Researcher: The surface this binder covers is a patch of strands and loops, with a helix alongside, where two tryptophans lie among many arginines. It belongs to the ribonuclease P protein component from Herpetosiphon aurantiacus, and the design is a 67-residue minibinder.

The target is: MQRSQRLRSPRDFRRVREGGRTWSHPLLVLSVAPARANRVRCGIVVRKSLGTAVERNRYKRQVREATRLVYDQIRPGWDVIFIVRAGFRTAAWEQIQQAVSRLLQQAQLWHDREQPSQEDRHG

The starting binder is: PPDFTDEEEDLFFLYFRLRFLEHDSKDPELRRKAAELIEEVRRILRERSGSYFEELDKQISRVVAAQ

A model of the two together, with the target as the first chain:
């Protein structure tokens, strides 16, 4: 996942966490808020209670990869945070992918992105 | 698309929160007050962000209705 696609600052995390809207899945919570630019930024939160630092970093990488696979299906203009839940620790990779997609669909942030060549670029 | 200032992003965020407050509240007076503030913020955002605001507002309406 490219640097520009990651939610980075404490201010941005706080904005999404405190004022965003949430949808829940047994594996993940999704929190969303509108963003300053026509892009998507993704952040991942894993509480220390869910595992060792190595385990928590693994969970973050899995969520980032699942998000990367569907990034072009996320409506631009949004900051999103996935908050990892306890059920994630025993989840299969396919369940993680499905959780990410279902949450984005429930939040109405999912769309079939057309190829750029279909977009009309009149000046 | 333009990069917005931190203030413009804060305004979009305020707008988003007001939309959810209006939608979720069971108190008619609170809903009416939220609606008034929504219109004031909407006027500002349209002037500053025109077509981007209109597209994002459509998406916000979809997200609000997803409850």
């Amino acid at each position: 996942m490219q640097r520009s696609q990651r939610l980075r600052s404490p201010r941005d995390f706080r904005r999404v966490r405190e004022g965003g809207r949430t949808w829940s899945h047994p594996l993940l919570v999704l929190s969303v808020a509108p963003a300053r630019a026509n892009r998507v930024r993704c952040g991942i939160v894993v509480r220390k209670s869910l595992g060792t630092a190595v385990e928590r970093n693994r969970y973050k990488r899995q969520v980032r990869e699942a998000t990367r696979l569907v990034y072009d299906q996320i409506r631009p203009g949004w900051d999103v945070i996935f908050i990892v839940r306890a059920g994630f620790r025993t989840a299969a990779w396919e369940q993680i992918q499905q959780a990410v997609s279902r949450l984005l669909q429930q939040a109405q942030l999912w769309h079939d992105r057309e190829q750029p060549s279909q977009e009309d670029r009149h000046g | 698309p333009p990069d917005f200032t931190d203030e413009e992003e804060d305004l979009f965020f305020l707008y988003f929160r007001l939309r959810f407050l209006e939608h979720d509240s069971k108190d008619p007076e609170l809903r009416r007050k939220a609606a008034e503030l929504i219109e004031e913020v909407r006027r500002i955002l349209r002037e500053r962000s025109g077509s981007y605001f209109e597209e994002l507002d459509k998406q916000i309406s979809r997200v609000v209705a997803a409850q």

How do they fit together?

Modeller: Every structure and change in binding here is computed, not measured. The binder's first helix sets acidic residues against target R11, R15, R21 and R36, while binder F13 and F16 rest around target A33. Its third helix covers target W23 and W78.

Researcher: In the first round, does F16->V weaken or strengthen binding?

Modeller: It greatly weakens predicted binding. Binder F16 nestles against target R21, V32, A33, P34 and W78, and with valine the binder cannot be placed reliably. Valine is probably too short to span that patch. The start remains the running best.

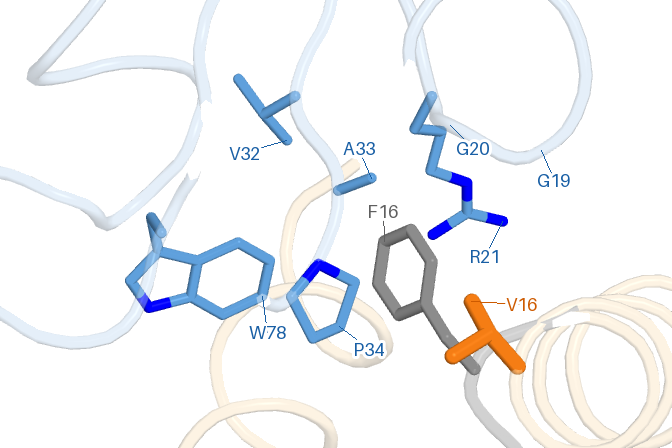
F16->V near target V32, P34 and W78, with the old side chain gray, the new one orange and target residues blue. Dashes in these pictures mark polar contacts in a single prediction; the description keeps to bonds found in a majority of the models.

Researcher: Imagine a version differing only by F16->H and R17->H. How would its affinity compare?

Modeller: Predicted affinity is far lower. Binder R17 touches target G19 in the running best, but this variant has no dependable pose to compare. A smaller, more polar ring may suit position 16 poorly, though the two mutations can't be separated.

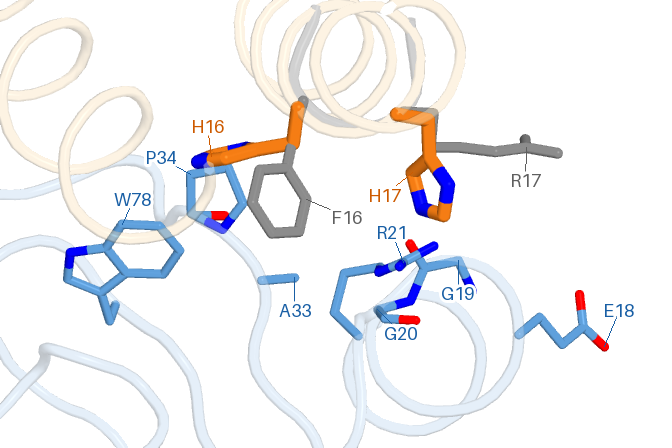
F16->H and R17->H, laid onto the earlier design's pose, near target G19, P34 and W78.

Researcher: Should I expect E9->R with F16->L to boost binding?

Modeller: No, expect a steep decline. Binder E9, in the first helix, forms salt bridges with target R11, R15 and R36, so an arginine there would plausibly be repelled. Leucine also lacks phenylalanine's flat face. Both are inferences, since the variant's placement is uncertain.

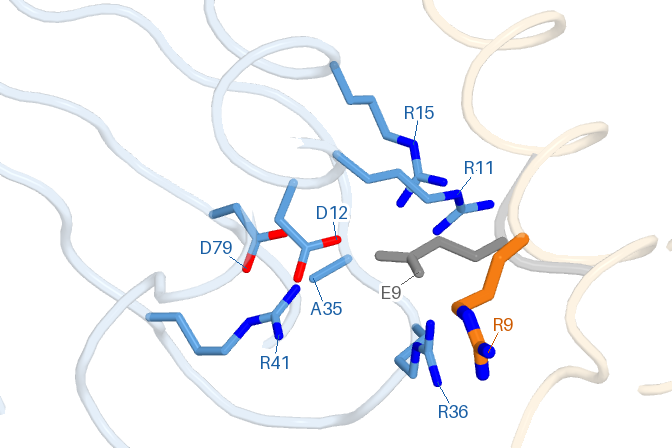
E9->R, laid onto the earlier design's pose, near target R11, R15 and R36.

Researcher: Does F16->I with Q59->L improve binding?

Modeller: No, modelled binding is much worse, and no convincing complex emerges. Binder Q59, in the third helix, hydrogen-bonds to target W78, which a leucine side chain cannot do. With the ring at 16 also gone, the pair probably disturbs two neighbours of that tryptophan.

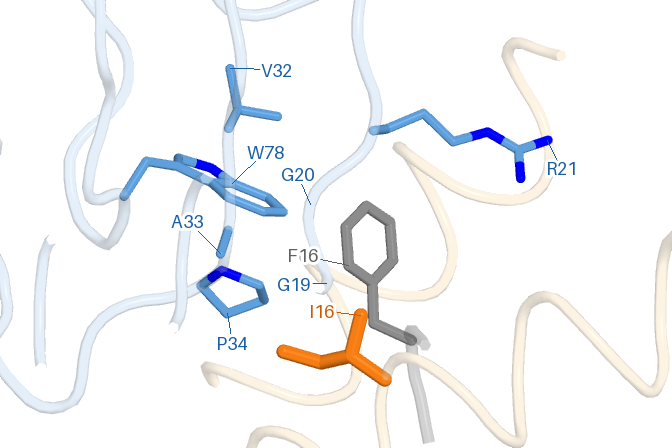
F16->I near target A33, P34 and W78.

Researcher: How does L56->M stack up against the running best?

Modeller: It is predicted to come out ahead, and becomes the running best. From the third helix, binder L56 touches target P34 and W78. Methionine keeps both and adds target G77, while binder R62 gains contact with target Q108. The longer, flexible side chain may reach this target loop more easily.

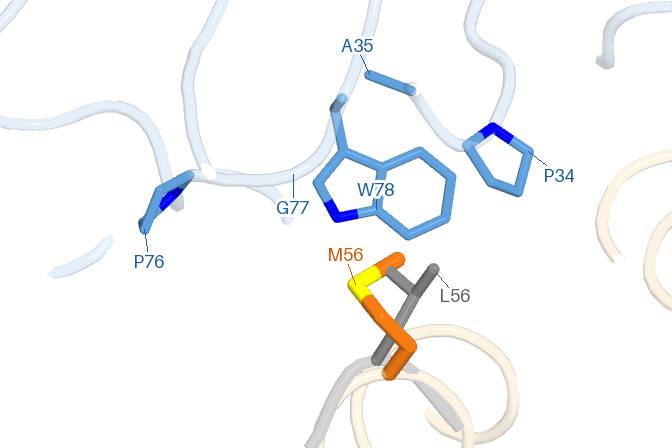
L56->M near target P34, G77 and W78.

Researcher: Is F16->V with Q67->L expected to increase affinity?

Modeller: No, a large decrease is expected. The binder's terminal Q67 lies against target W23 and hydrogen-bonds to the backbone of target T22. Leucine's side chain can't make that bond, and the variant has no trustworthy pose. F16->V was very costly alone, so it could account for the drop.

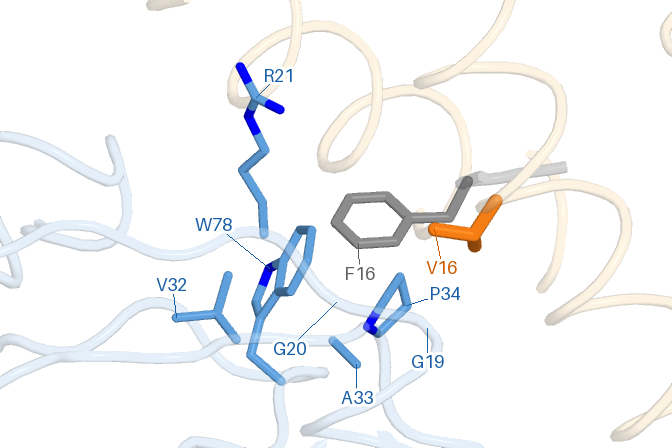
F16->V near target V32, P34 and W78.

Researcher: Do F4->L and F20->M together weaken or strengthen binding?

Modeller: They greatly strengthen predicted binding, and both are carried forward. In the binder's opening loop, L4 touches target R36 as the phenylalanine did, but its backbone now hydrogen-bonds to that residue too. In the first helix, M20 keeps the contact with target R21. Binder F16 trades target V32 for G20, and binder V63 reaches target L109. Shedding two rigid rings may let the binder settle better, but neither mutation can be credited alone.

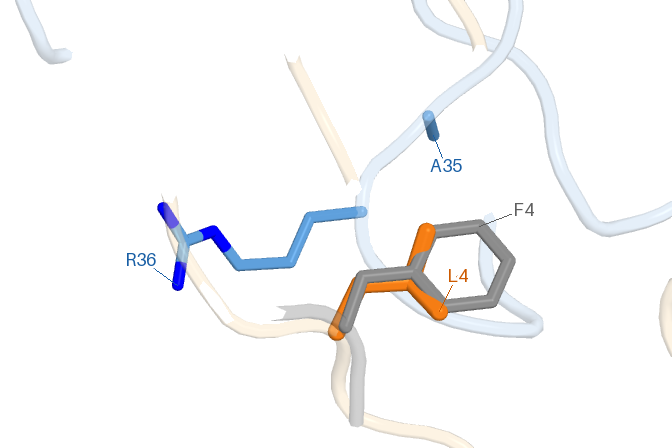
F4->L beside target A35 and R36.

Researcher: Suppose the only difference from that running best is F16->A. How does affinity compare?

Modeller: It is computed to be far lower. Of target G20, A33, P34 and W78, alanine reaches only P34. Binder L4, Y52 and V63 lose contacts too, which suggests that the ring helps seat the whole interface.

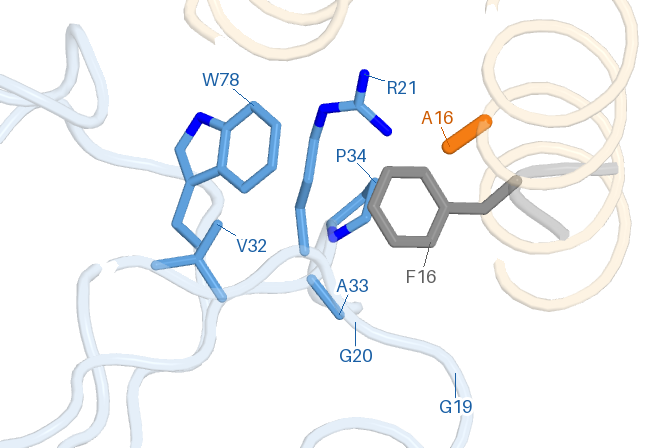
F16->A near target G20, A33, P34 and W78.

Researcher: Should I expect a boost from V63->R with Q67->H?

Modeller: No, expect a large decline. In the third helix, R63 keeps valine's contacts with target W23, W78 and L109 and adds hydrogen bonds to the target backbone, but it brings positive charge close to target R75. Binder H67 still bonds to target T22 but leaves W23. Repulsion and lost packing may outweigh the new bonds.

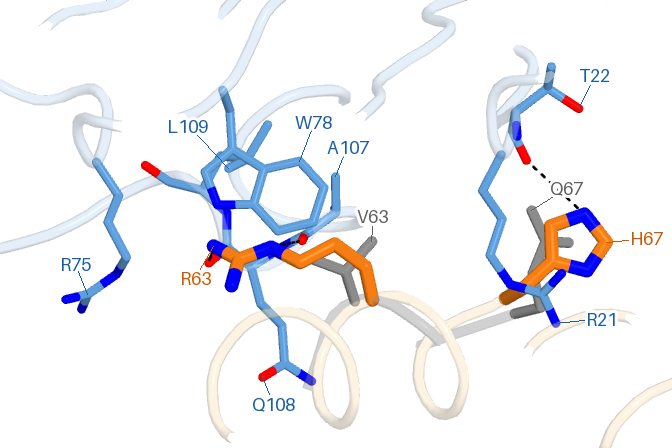
V63->R and Q67->H near target T22, R75, W78 and L109.

Researcher: Does D6->A with R17->A improve binding?

Modeller: No, the prediction is roughly neutral, and the running best stands. Binder D6 gives up a salt bridge to target R36, and binder R17 its contact with target G19. Neither alanine holds onto the target, so these first-helix contacts appear dispensable.

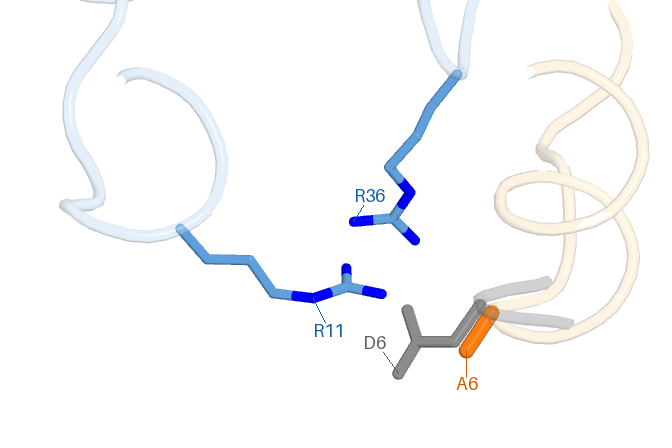
D6->A near target R11 and R36.

Researcher: Where does a variant with L4->V and T5->Y stand?

Modeller: Roughly level in predicted binding, so it isn't kept. Binder L4's packing and hydrogen bonds with target R36 vanish, and Y5 makes no lasting contact where threonine only grazed that arginine. Meanwhile binder E8 pairs with target R36, and binder E9 switches to target R41. These salt bridges may compensate for the loop letting go.

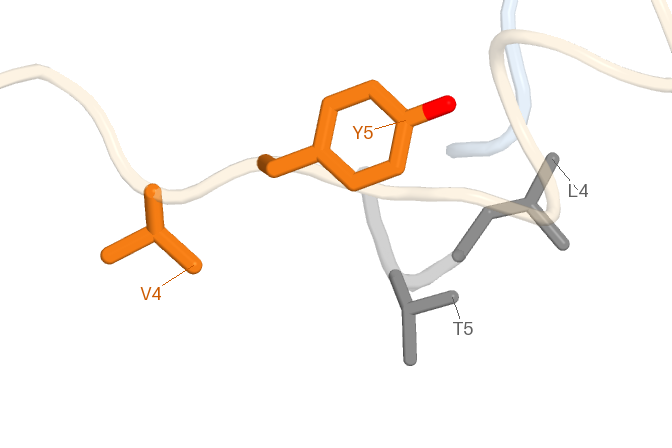
L4->V and T5->Y, with the old binder laid onto the new pose and no target residue close enough to draw.

Researcher: Are M20->Y and M56->Q expected to raise affinity?

Modeller: No, a large decrease is expected. Binder Y20 leaves target R21 for G19. Binder Q56 replaces packing against target P34, G77 and W78 with a hydrogen bond to the G77 backbone. Binder L4 also loses a bond to target R36. This round alone can't apportion the loss.

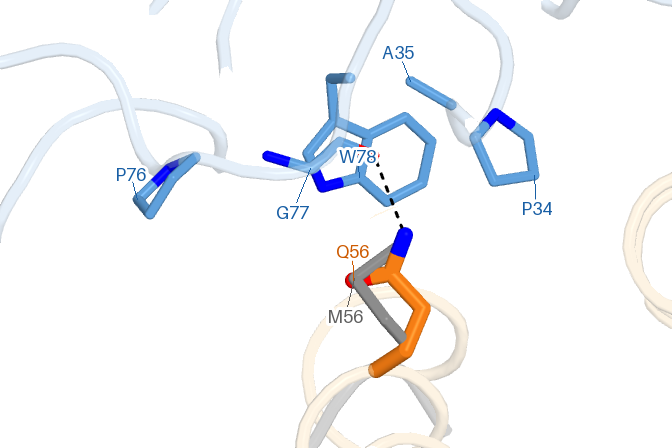
M56->Q near target P34, G77 and W78.

Researcher: Does D24->I with Q67->F weaken or strengthen binding?

Modeller: It sharply weakens modelled binding. Binder D24, in the first helix, forms a salt bridge with target R21, which isoleucine hardly reaches. Binder F67 still lies against target R21 and W23 but loses the bond to target T22. The backbone of binder V64 also releases target R21. This edge of the site seems to need polar partners.

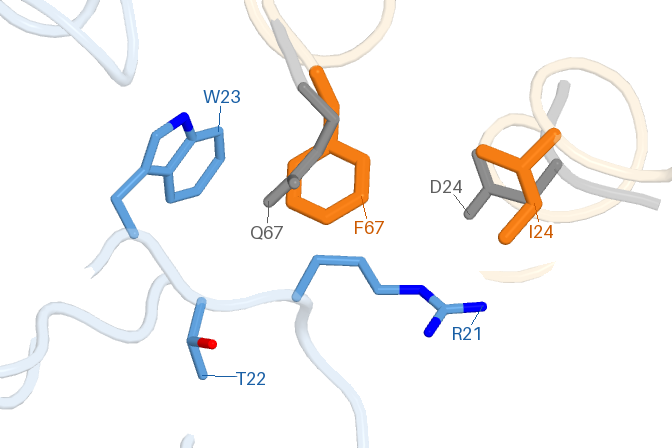
D24->I and Q67->F near target R21, T22 and W23.

Researcher: Picture the running best with just T5->S and M56->Q. How would affinity compare?

Modeller: Predicted affinity is comparable, and neither is adopted. Binder S5, like threonine, only brushes target R36, and binder Q56 again swaps packing for a bond to target G77. Glutamine thus looks tolerable at 56, which points to M20->Y, or its combination with glutamine, as the earlier problem.

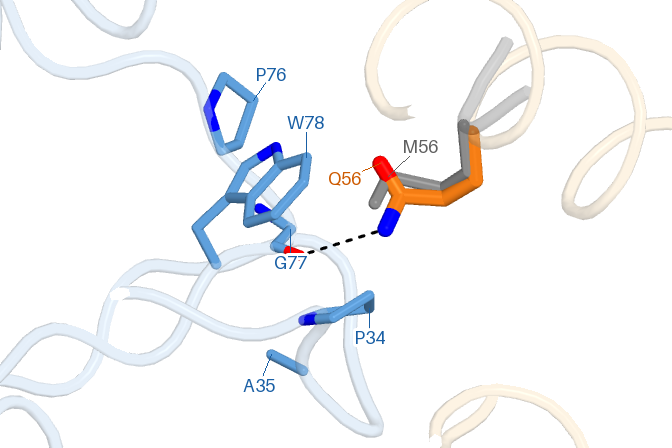
M56->Q beside target P34, G77 and W78.

Researcher: Should I expect M20->R with A66->G to boost binding?

Modeller: No, a severe decline is predicted. Binder R20 bonds to the backbone of target G19 and G20, but lies against the like-charged target R21, which loses its salt bridge to binder D24. In the binder's tail, G66 gains a backbone bond to target R21 and gives up alanine's contact with target W23. Either loss could matter.

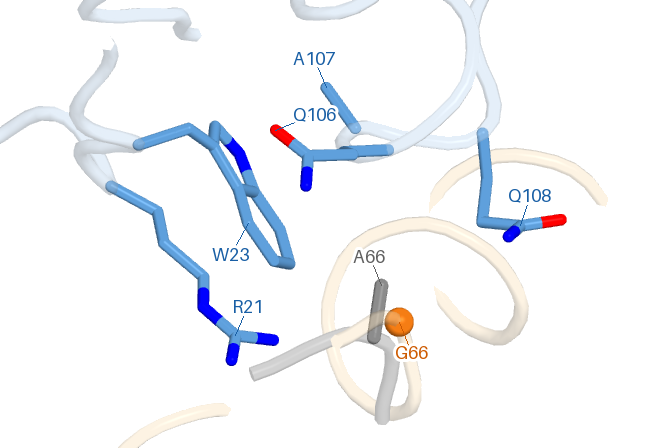
A66->G near target R21, W23 and Q108.

Researcher: Does E9->D with D10->E improve binding?

Modeller: Yes, predicted binding improves, and this becomes the running best. Binder D9 keeps salt bridges to target R15 and R36, drops the one to R11, and no longer sits close to the target's acidic D12 and D79. Binder E10 loses aspartate's bridges to target R11 and R15. Reduced repulsion may help, but with salt bridges lost, the contacts don't fully explain the gain.

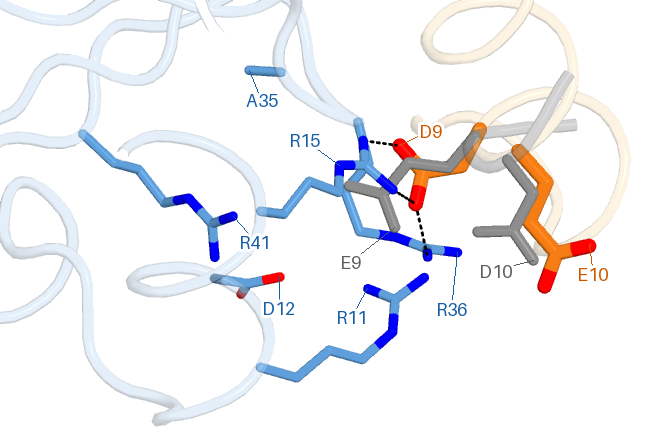
E9->D and D10->E near target R11, D12, R15 and R36.

Researcher: How does D3->E stack up against that design?

Modeller: About level in the predictions, so D3 stays. In the binder's opening loop, aspartate pairs with target R39, whereas the longer glutamate pairs with and leans on target R36. One arginine partner seems as useful as the other.

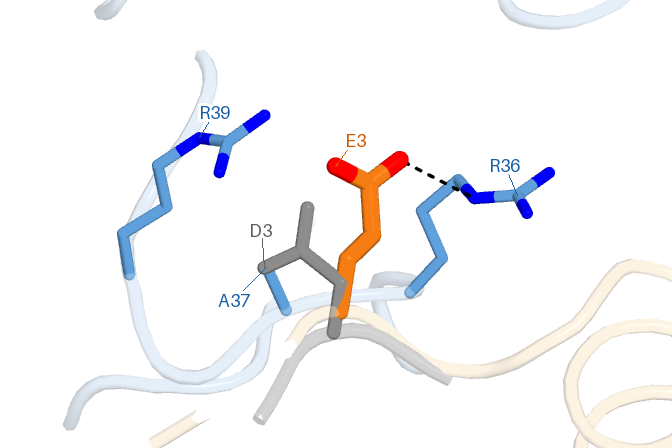
D3->E near target R36 and R39.

Researcher: Is F13->T with F16->Y expected to increase affinity?

Modeller: No, a decrease is expected. Binder F13 covers target R15, G19 and A33, while threonine reaches only R15, adding a hydrogen bond. Binder Y16 keeps most of the ring's packing and bonds to the backbone of target R21 and V32, but the binder's opening loop loses contacts. The new bonds apparently don't cover the losses, though neither mutation is isolated.

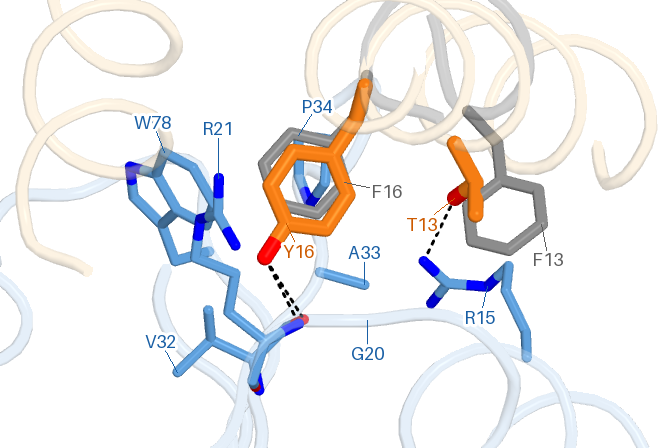
F13->T and F16->Y near target R15, R21, V32 and W78.

Researcher: Which design ranks highest overall?

Modeller: The one carrying F4->L, E9->D, D10->E, F20->M and L56->M. Its interface is confidently modelled, and its predicted binding is far better than the start's.

Its sequence is: PPDLTDEEDELFFLYFRLRMLEHDSKDPELRRKAAELIEEVRRILRERSGSYFEEMDKQISRVVAAQ

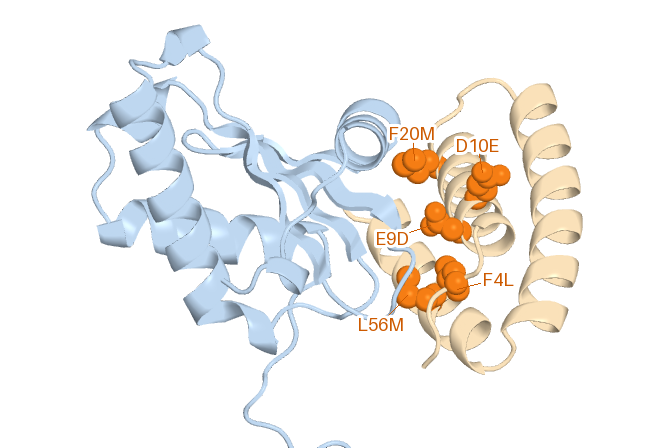
The whole final complex, with the target pale blue, the binder pale orange and side chains that differ from the start as orange spheres.

Researcher: So what does this target want from a binder?

Modeller: The predictions favor a hydrophobic centre, above all phenylalanine at binder position 16 against target A33, P34 and W78. Every variant replacing it ranks lower, though only valine and alanine appear alone. Binder F13 sits beside it, while binder M56, Q59, I60 and V63 gather around target W78. Position 56 seems to suit a long, flexible side chain that reaches target G77.

Around that centre, they favor the pairing of leucine at 4 with methionine at 20, and acids facing the target's arginines: binder D9, together with E10, near target R15, and binder D24 against target R21. Binder positions 3 to 6 and 17 tolerate some change.

They argue against shrinking the ring at 16 and, on the evidence of paired mutations, against positive charge at 9, 20 or 63, tyrosine at 20, and hydrophobic replacements for the polar residues at 24 and 67.